The binder covers a patch on a hydrolase from Bacteroidota formed mainly by one helix and the loop that follows it. Leucines, isoleucines and a phenylalanine lie across this surface, with acidic and basic side chains around them. The binder is a 63-residue minibinder that meets the patch with its second and third helices.

Target sequence: MIIAVDFDGTIHSGNYPAIGYIRPDVKEVLQNLRKEGHYIIIWTCRTGDDLLVAINWLLENKIEFDKINDNHPDNIKTYAGNTRKVYADVYVDDKQVGFLPRWREIEDYINKISSNQALMI

Starting binder sequence: SEADAAIDRLAARRGVLSLDERLVGVADIYAKFSRAGTLSDSALERIRRMLQQIRRDWRAAHQ

In silico complex, binder last:
């Protein structure tokens, strides 16, 4: 599955433009999701120098992802275009309706719906 | 290493690529080689130095 993940407030707890503490379990959860064949797109409003700082921080902390602020290449090819909205099967953002679950709960949800998705194909 | 070769190829295109394309290129190398846990500390440091160079080039263009 394709999973879109916000950066500020979702991967770390700091206030933009600052970067704070890594949120609990996020590094291991993203690692596990990639091992299961999921595609991680970091979807952030950061641009320019702020985006560069964020990318450096991700590398320093060895946070795993597949793409930043871009659609999955197969979808770009299939639809002959690249939309402003990042397409994902799941969106993880601290500004979602309700609250941001703990990262272990997010992992459990994705594993559950991924199993059900295999039955629907 | 394959990571070092990818870094060399990206560095060689500095004069052709935009700053955004260079940022994406760095992120793509990290994403590809971090997956299997095969990105060495030295290759990671090379990638971080490339980010620093991109930042210097960006600042020079916006002085």
């Amino acid at each position: 599955m394709i999973i879109a993940v916000d950066f500020d407030g979702t991967i770390h707890s700091g206030n933009y433009p600052a970067i704070g503490y890594i949120r609990p379990d996020v590094k291991e959860v993203l690692q596990n999701l990639r091992k299961e064949g999921h595609y991680i797109i970091i979807w952030t409003c950061r641009t320019g120098d702020d985006l560069l700082v964020a990318i450096n921080w991700l590398l320093e902390n060895k946070i795993e992802f597949d793409k930043i602020n871009d659609n999955h290449p197969d979808n770009i090819k299939t639809y002959a275009g690249n939309t402003r909205k990042v397409y994902a099967d799941v969106y993880v953002d601290d500004k979602q309706v309700g609250f941001l679950p703990r990262w272990r709960e997010i992992e459990d949800y994705i594993n559950k719906i991924s199993s059900n998705q295999a039955l629907m194909i | 290493s394959e990571a070092d070769a990818a870094i060399d190829r990206l560095a060689a295109r500095r004069g052709v690529l935009s700053l955004d394309e260079r940022l994406v290129g760095v992120a793509d190398i990290y994403a590809k080689f971090s997956r299997a846990g095969t990105l060495s500390d030295s290759a990671l440091e090379r990638i971080r130095r490339m980010l620093q160079q991109i930042r210097r080039d960006w600042r020079a263009a916006h002085q």

Every structure and outcome here is a computer prediction, and none is a laboratory measurement. Each design makes one mutation in the parent sequence, meaning the best binder so far, and is compared with that parent.

## Design 1: R35V

Binder R35, on helix 2, forms a salt bridge with target D66. It also rests against the like-charged target R34 and hydrogen bonds to its backbone. What does R35V do to predicted affinity?

Result: Nothing meaningful, so the parent sequence stays. Valine only grazes target R34 and E64. Losing an attraction and a repulsion together may leave the balance unchanged.

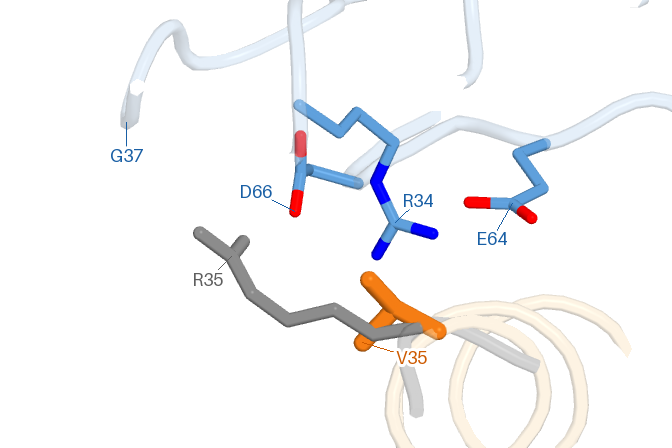
R35V with target R34, G37, E64 and D66, showing the old side chain in gray, the new one in orange and target residues in blue. Only one of the repeated predictions is pictured each time, with dashes for its possible hydrogen bonds; the text counts only contacts that most of the models share.

## Design 2: D28V

Binder D28, on helix 2, makes a salt bridge with target K67. Would you expect D28V to help the binder engage the target?

Result: No, it is predicted to hinder engagement and is dropped. The variant cannot be placed on the target with confidence, so contacts offer no explanation. One possibility is that valine, which branches close to the backbone, sits poorly at this point in the helix.

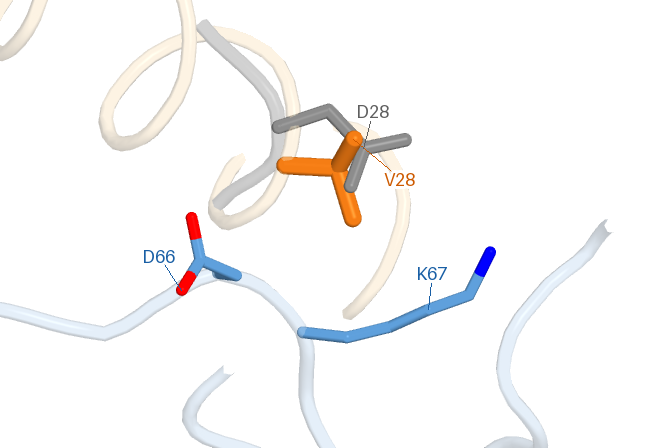
D28V beside target D66 and K67.

## Design 3: I47L

Binder I47, on helix 3, lies against target L59. True or false: relative to the parent sequence, I47L would favor binding.

Result: True, and the predicted gain is large. I47L enters the parent sequence. The leucine itself only brushes target L59, but binder L44 now reaches target K62, and binder R48 meets target L59. Moving the side chain's branch point may let helix 3 settle better against the target.

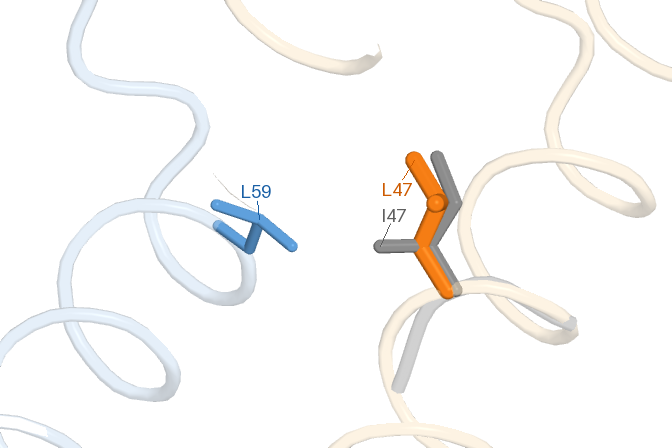
I47L next to target L59.

## Design 4: Q52R

Binder Q52, on helix 3, makes only glancing contact with target N56. Is the binder improved by Q52R?

Result: It appears not; predicted binding hardly changes, and glutamine stays. The arginine finds no lasting partner on the target, which suggests that this position contributes little to the interface.

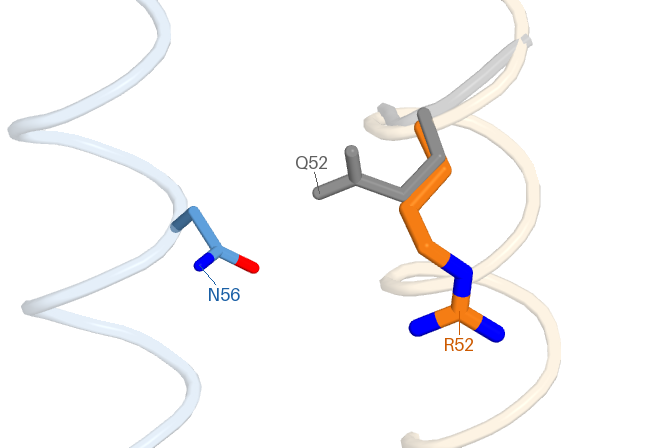
Q52R with target N56.

## Design 5: R55E

Binder R55, on helix 3, forms a salt bridge with target D49 and leans on target L52. Can you tell whether R55E damages the interface?

Result: Yes, predicted binding suffers, and the mutation is set aside. Glutamate still touches target L52, and binder W58 gains contact with target D49. However, the new negative charge sits near that same aspartate, so repulsion is the likely cost.

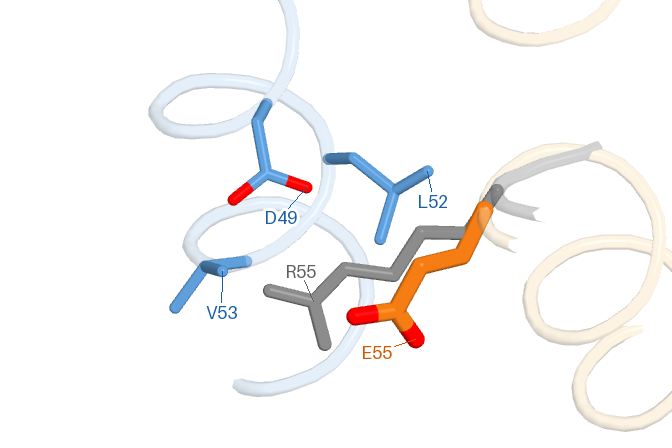
R55E among target D49, L52 and V53.

## Design 6: D28A

Binder D28 still pairs with target K67 in the parent sequence. What does D28A do to predicted affinity?

Result: It holds steady, and the parent is unchanged. Alanine makes no consistent target contact, while small contacts shift elsewhere. The salt bridge therefore looks dispensable. The setback with D28V probably reflects valine itself, although that design had a different parent.

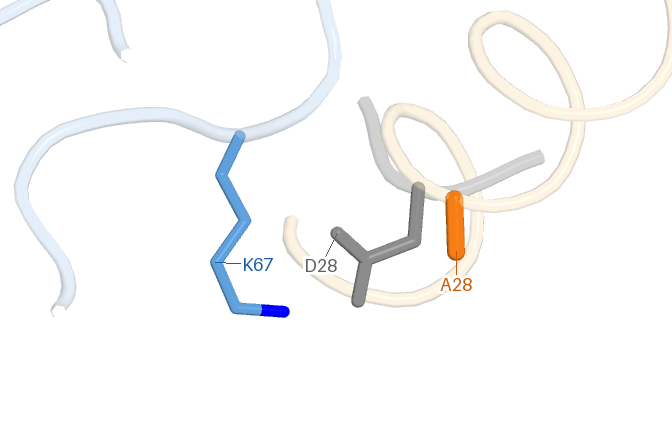
D28A opposite target K67.

## Design 7: Y30H

Binder Y30, on helix 2, nestles among target L59, K62, I63 and F65 and hydrogen bonds to the backbone of I63. Would you expect Y30H to help engagement?

Result: No, modelled binding weakens, so tyrosine stays. Histidine keeps target L59 and F65 but loses the other contacts, including the hydrogen bond. Binder A27 and A31 also lose touch with target F65. The smaller, more polar ring probably cannot both fill this site and reach the loop backbone.

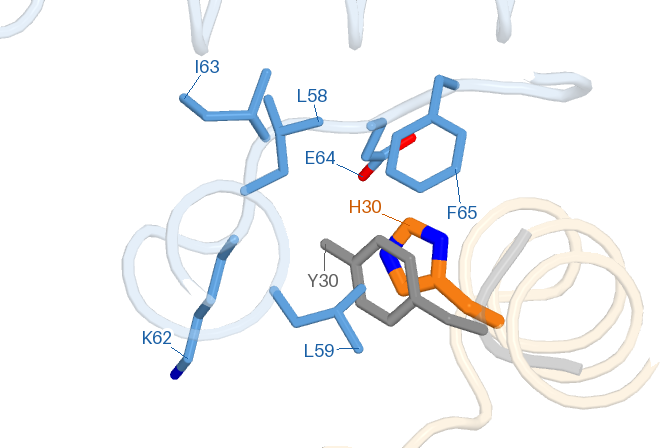
Y30H with target L58, L59, K62, I63, E64 and F65.

## Design 8: S34I

Binder S34, on helix 2, hydrogen bonds to target R34. True or false: S34I would favor binding.

Result: False; predicted binding is about the same, and the mutation is not kept. Isoleucine gives up the hydrogen bond and rests against target E64 instead, plausibly an even exchange of polar contact for packing.

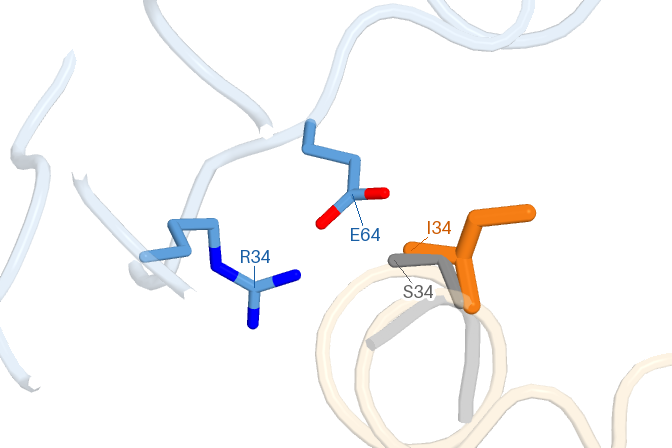
S34I near target R34 and E64.

## Design 9: R55M

Binder R55 offers its charge to target D49 and also lies along target L52. Is the binder improved by R55M?

Result: It appears not; computed binding is essentially level, and arginine remains. Methionine loses the salt bridge but touches target L52 and V53, while binder W58 gains target D49 and L52. Either nonpolar contact compensates or the bridge adds little to begin with.

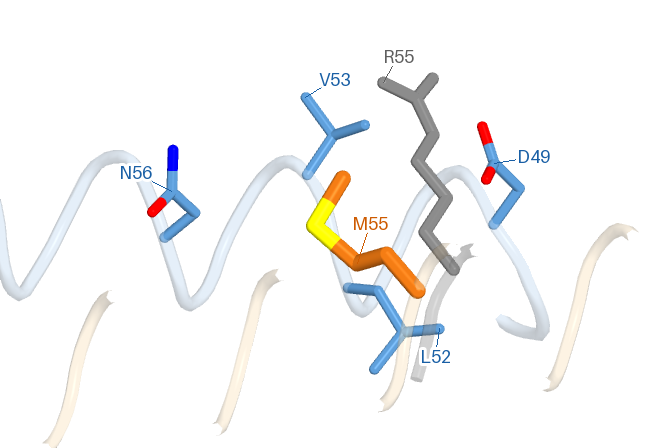
R55M alongside target D49, L52, V53 and N56.

## Design 10: A31S

Binder A31, on helix 2, tucks against target F65 and D66, and its backbone hydrogen bonds to target R34. Does A31S damage the interface?

Result: No, binding is predicted to hold, though without a gain the parent stays. Serine keeps the backbone bond and adds hydrogen bonds to target R34, D66 and the backbone of F65 and D66, but no longer packs against F65. The new bonds may only repay the cost of taking a hydroxyl out of water.

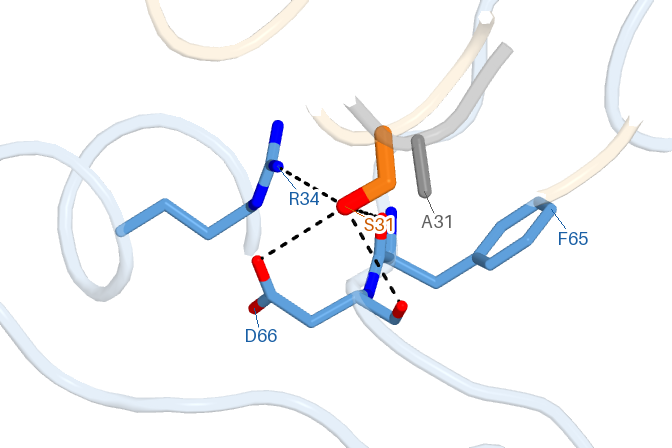
A31S with target R34, F65 and D66.

## Design 11: R35N

In the current parent sequence, binder R35 lies against target R34, close to its positive charge. What does R35N do to predicted affinity?

Result: It lowers it, and the mutation is dropped. Asparagine hydrogen bonds to target R34 and the backbone of target F65. Meanwhile, binder A31 and S34 lose their bonds to target R34, and binder L44 loses target K62. The new bonds may displace a more useful arrangement.

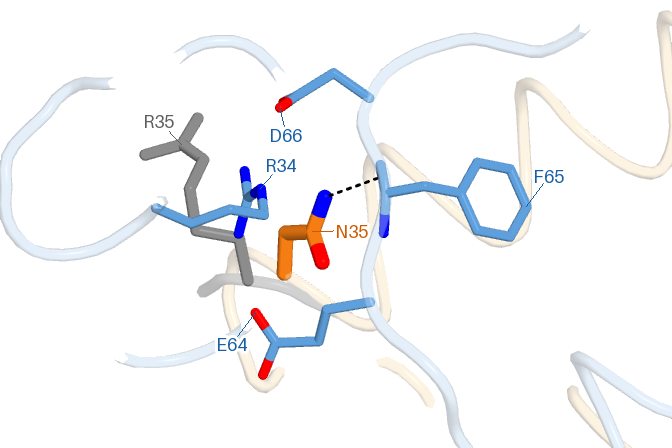
R35N beside target R34, E64, F65 and D66.

## Design 12: L44Y

Binder L44, on helix 3, sits against target L59 and K62. Would you expect L44Y to help the binder engage?

Result: No, the prediction is for poorer engagement, so leucine stays. Tyrosine retains both contacts and hydrogen bonds to the backbone of target L59, but the salt bridge from binder D41 to target K62 disappears. The bulky ring may crowd that pair apart.

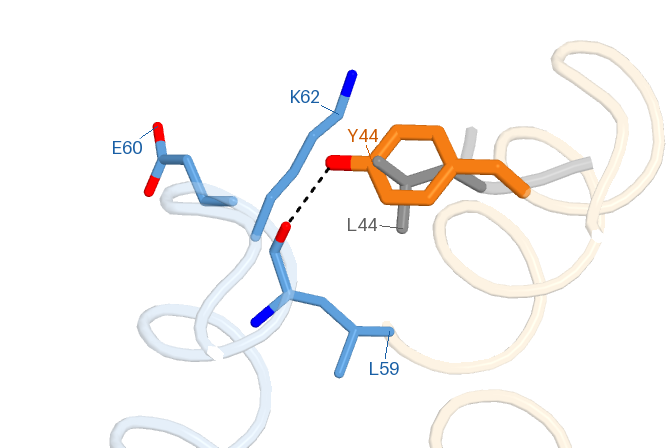
L44Y near target L59, E60 and K62.

## Design 13: R55A

The long side chain of binder R55 reaches both target D49 and L52. True or false: R55A would favor binding.

Result: False; modelled binding is largely unaffected, and the parent stands. Alanine still touches target L52, and binder R59 now forms a salt bridge with target D49. This neighbor, one helical turn away, may cover for the missing arginine.

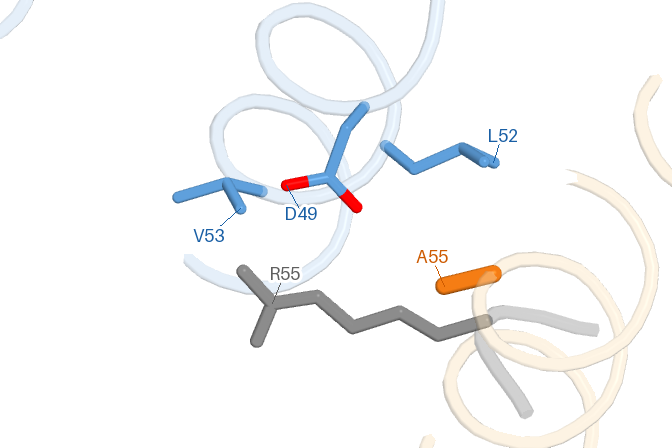
R55A with target D49, L52 and V53.

## Design 14: A31M

Binder A31 presents a methyl group to target F65 and D66, with its backbone bonded to target R34. Is the binder improved by A31M?

Result: It appears not; predicted binding worsens sharply, and alanine is retained. No reliable bound arrangement emerges, so there are no new contacts to read. Since alanine and serine both fit, the likeliest explanation is that methionine is too large for the space against the loop.

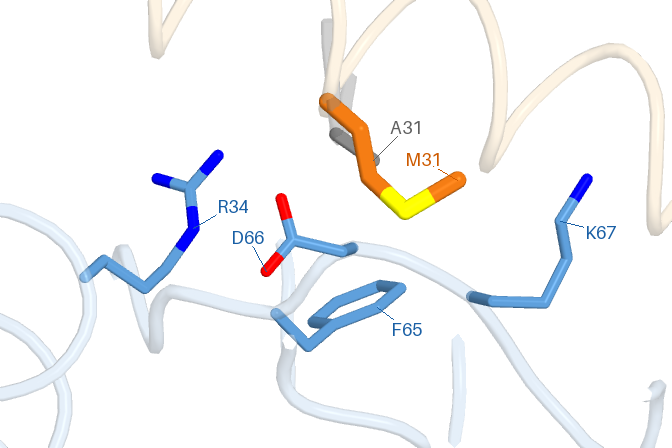
A31M among target R34, F65, D66 and K67.

## Design 15: S34T

Binder S34 contacts the target through its hydrogen bond to target R34. Can you tell whether S34T damages the interface?

Result: No damage is predicted; binding is expected to benefit, and S34T joins I47L in the parent sequence. Threonine keeps the hydrogen bond and also rests on target E64, apparently combining what serine and isoleucine each offer. Binder W58 and R59 gain contacts around target D49 too, but similar shifts occur in designs that do not improve.

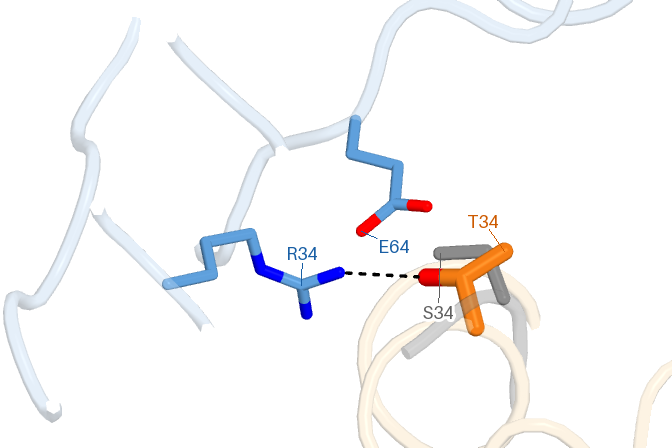
S34T next to target R34 and E64.

## Design 16: L51M

Binder L51, on helix 3, meets I55 and N56 on the target helix. What does L51M do to predicted affinity?

Result: Very little, and leucine stays. Methionine touches target L52 and I55, while binder R48 loses a hydrogen bond to target N56. A flexible nonpolar side chain of similar size seems to serve about equally well.

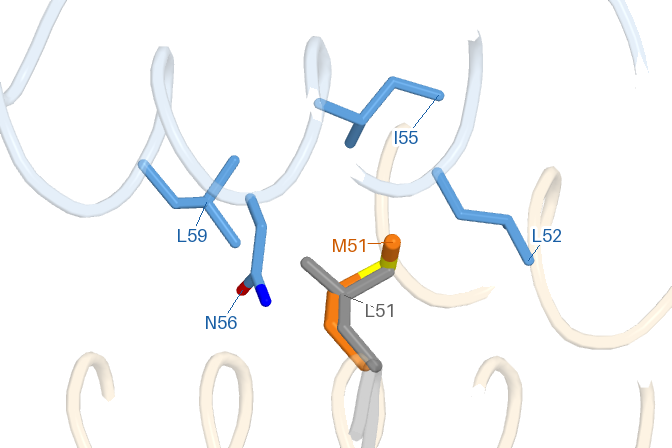
Binder L51M facing target L52, I55, N56 and L59.

## Design 17: A27Y

Binder A27, on helix 2, now only skims target F65 and I68. Would you expect A27Y to help engagement?

Result: No, computed engagement seems unaffected, and the mutation is not carried forward. Tyrosine lies against target F65, K67 and I68 and hydrogen bonds to the backbone of I68. There appears to be room for a ring, but the contacts do not explain why it brings no gain.

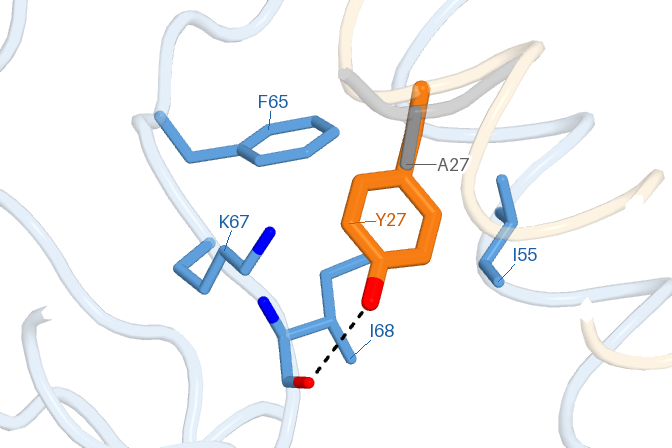
A27Y with target I55, F65, K67 and I68.

## Design 18: L23P

Binder L23, on helix 2, makes nonpolar contact with target L52 and I55. True or false: L23P would favor binding.

Result: False; predicted binding stays about level, and the parent keeps leucine. Proline retains target L52 but loses I55, while binder A27 gains target F65 and binder R55 gains target V53. Proline often disrupts helices, but may be tolerated here because it falls early in helix 2.

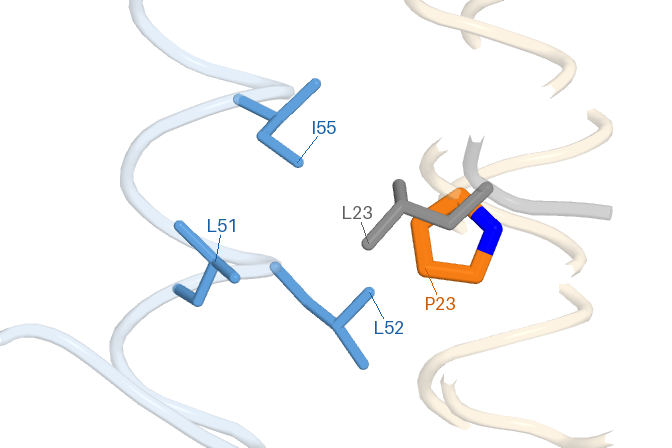
L23P beside target L51, L52 and I55.

## Design 19: R55Q

Binder R55 lies against target D49 and L52, with a salt bridge to the aspartate. Is the binder improved by R55Q?

Result: It appears not; predicted binding barely moves, and arginine stays. Glutamine touches the same residues and replaces the salt bridge with a hydrogen bond. Together with methionine and alanine, it suggests that positive charge is optional here.

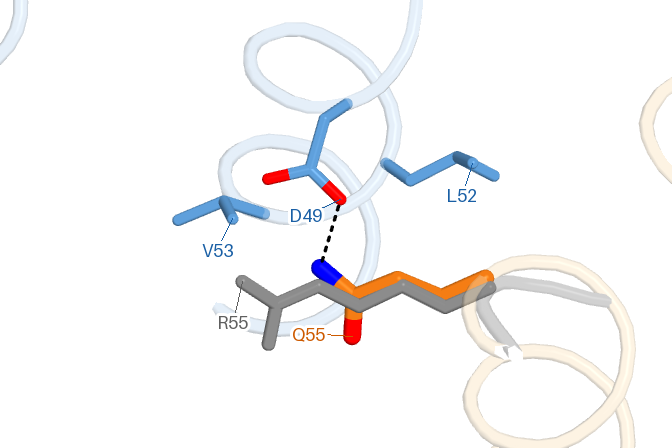
R55Q near target D49, L52 and V53.

## What the predictions favor

The best design overall is design 15, which carries I47L and S34T. Its interface is modelled with confidence, and it is predicted to bind far better than the starting sequence.

Final binder sequence: SEADAAIDRLAARRGVLSLDERLVGVADIYAKFTRAGTLSDSALERLRRMLQQIRRDWRAAHQ

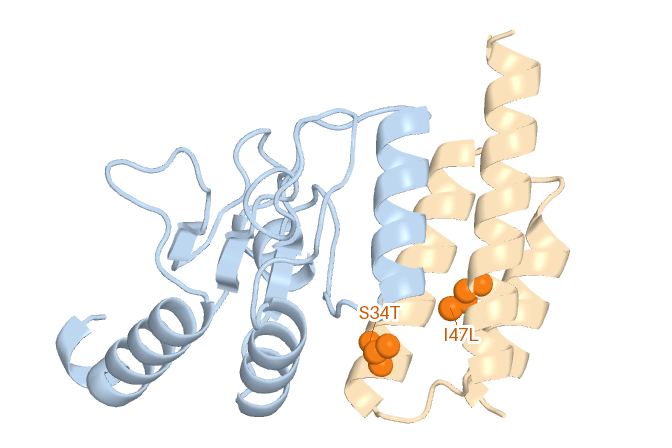
The whole final complex, with the target in pale blue, the binder in pale orange and the side chains from I47L and S34T as orange spheres.

Along the target's loop, the predictions favor a close fit from binder helix 2. Tyrosine at binder position 30 reaches both the nonpolar surface around target L59 and F65 and the backbone of target I63, where histidine falls short. Binder position 31 does best kept small, as alanine or serine. At binder position 34, threonine supplies both a hydrogen bond to target R34 and packing against target E64.

Along the target's helix, the predictions favor leucine at binder position 47, the source of the largest gain, and leucine over tyrosine at position 44, which preserves the salt bridge from binder D41 to target K62. Leucine or methionine suits binder position 51, while binder I54 and W58 cover target L52. Binder position 55 accepts positive or neutral side chains, and positions 23, 27 and 52 tolerate the one substitution tried at each.

The binder changes to avoid, by these predictions, are bulk at position 31 above all, negative charge at 55 beside target D49, valine at 28, histidine at 30, asparagine at 35 and tyrosine at 44. Extra hydrogen bonds alone do not reliably raise predicted affinity. This surface appears to favor modest changes in side-chain shape that add packing while keeping the main neighboring interactions in place.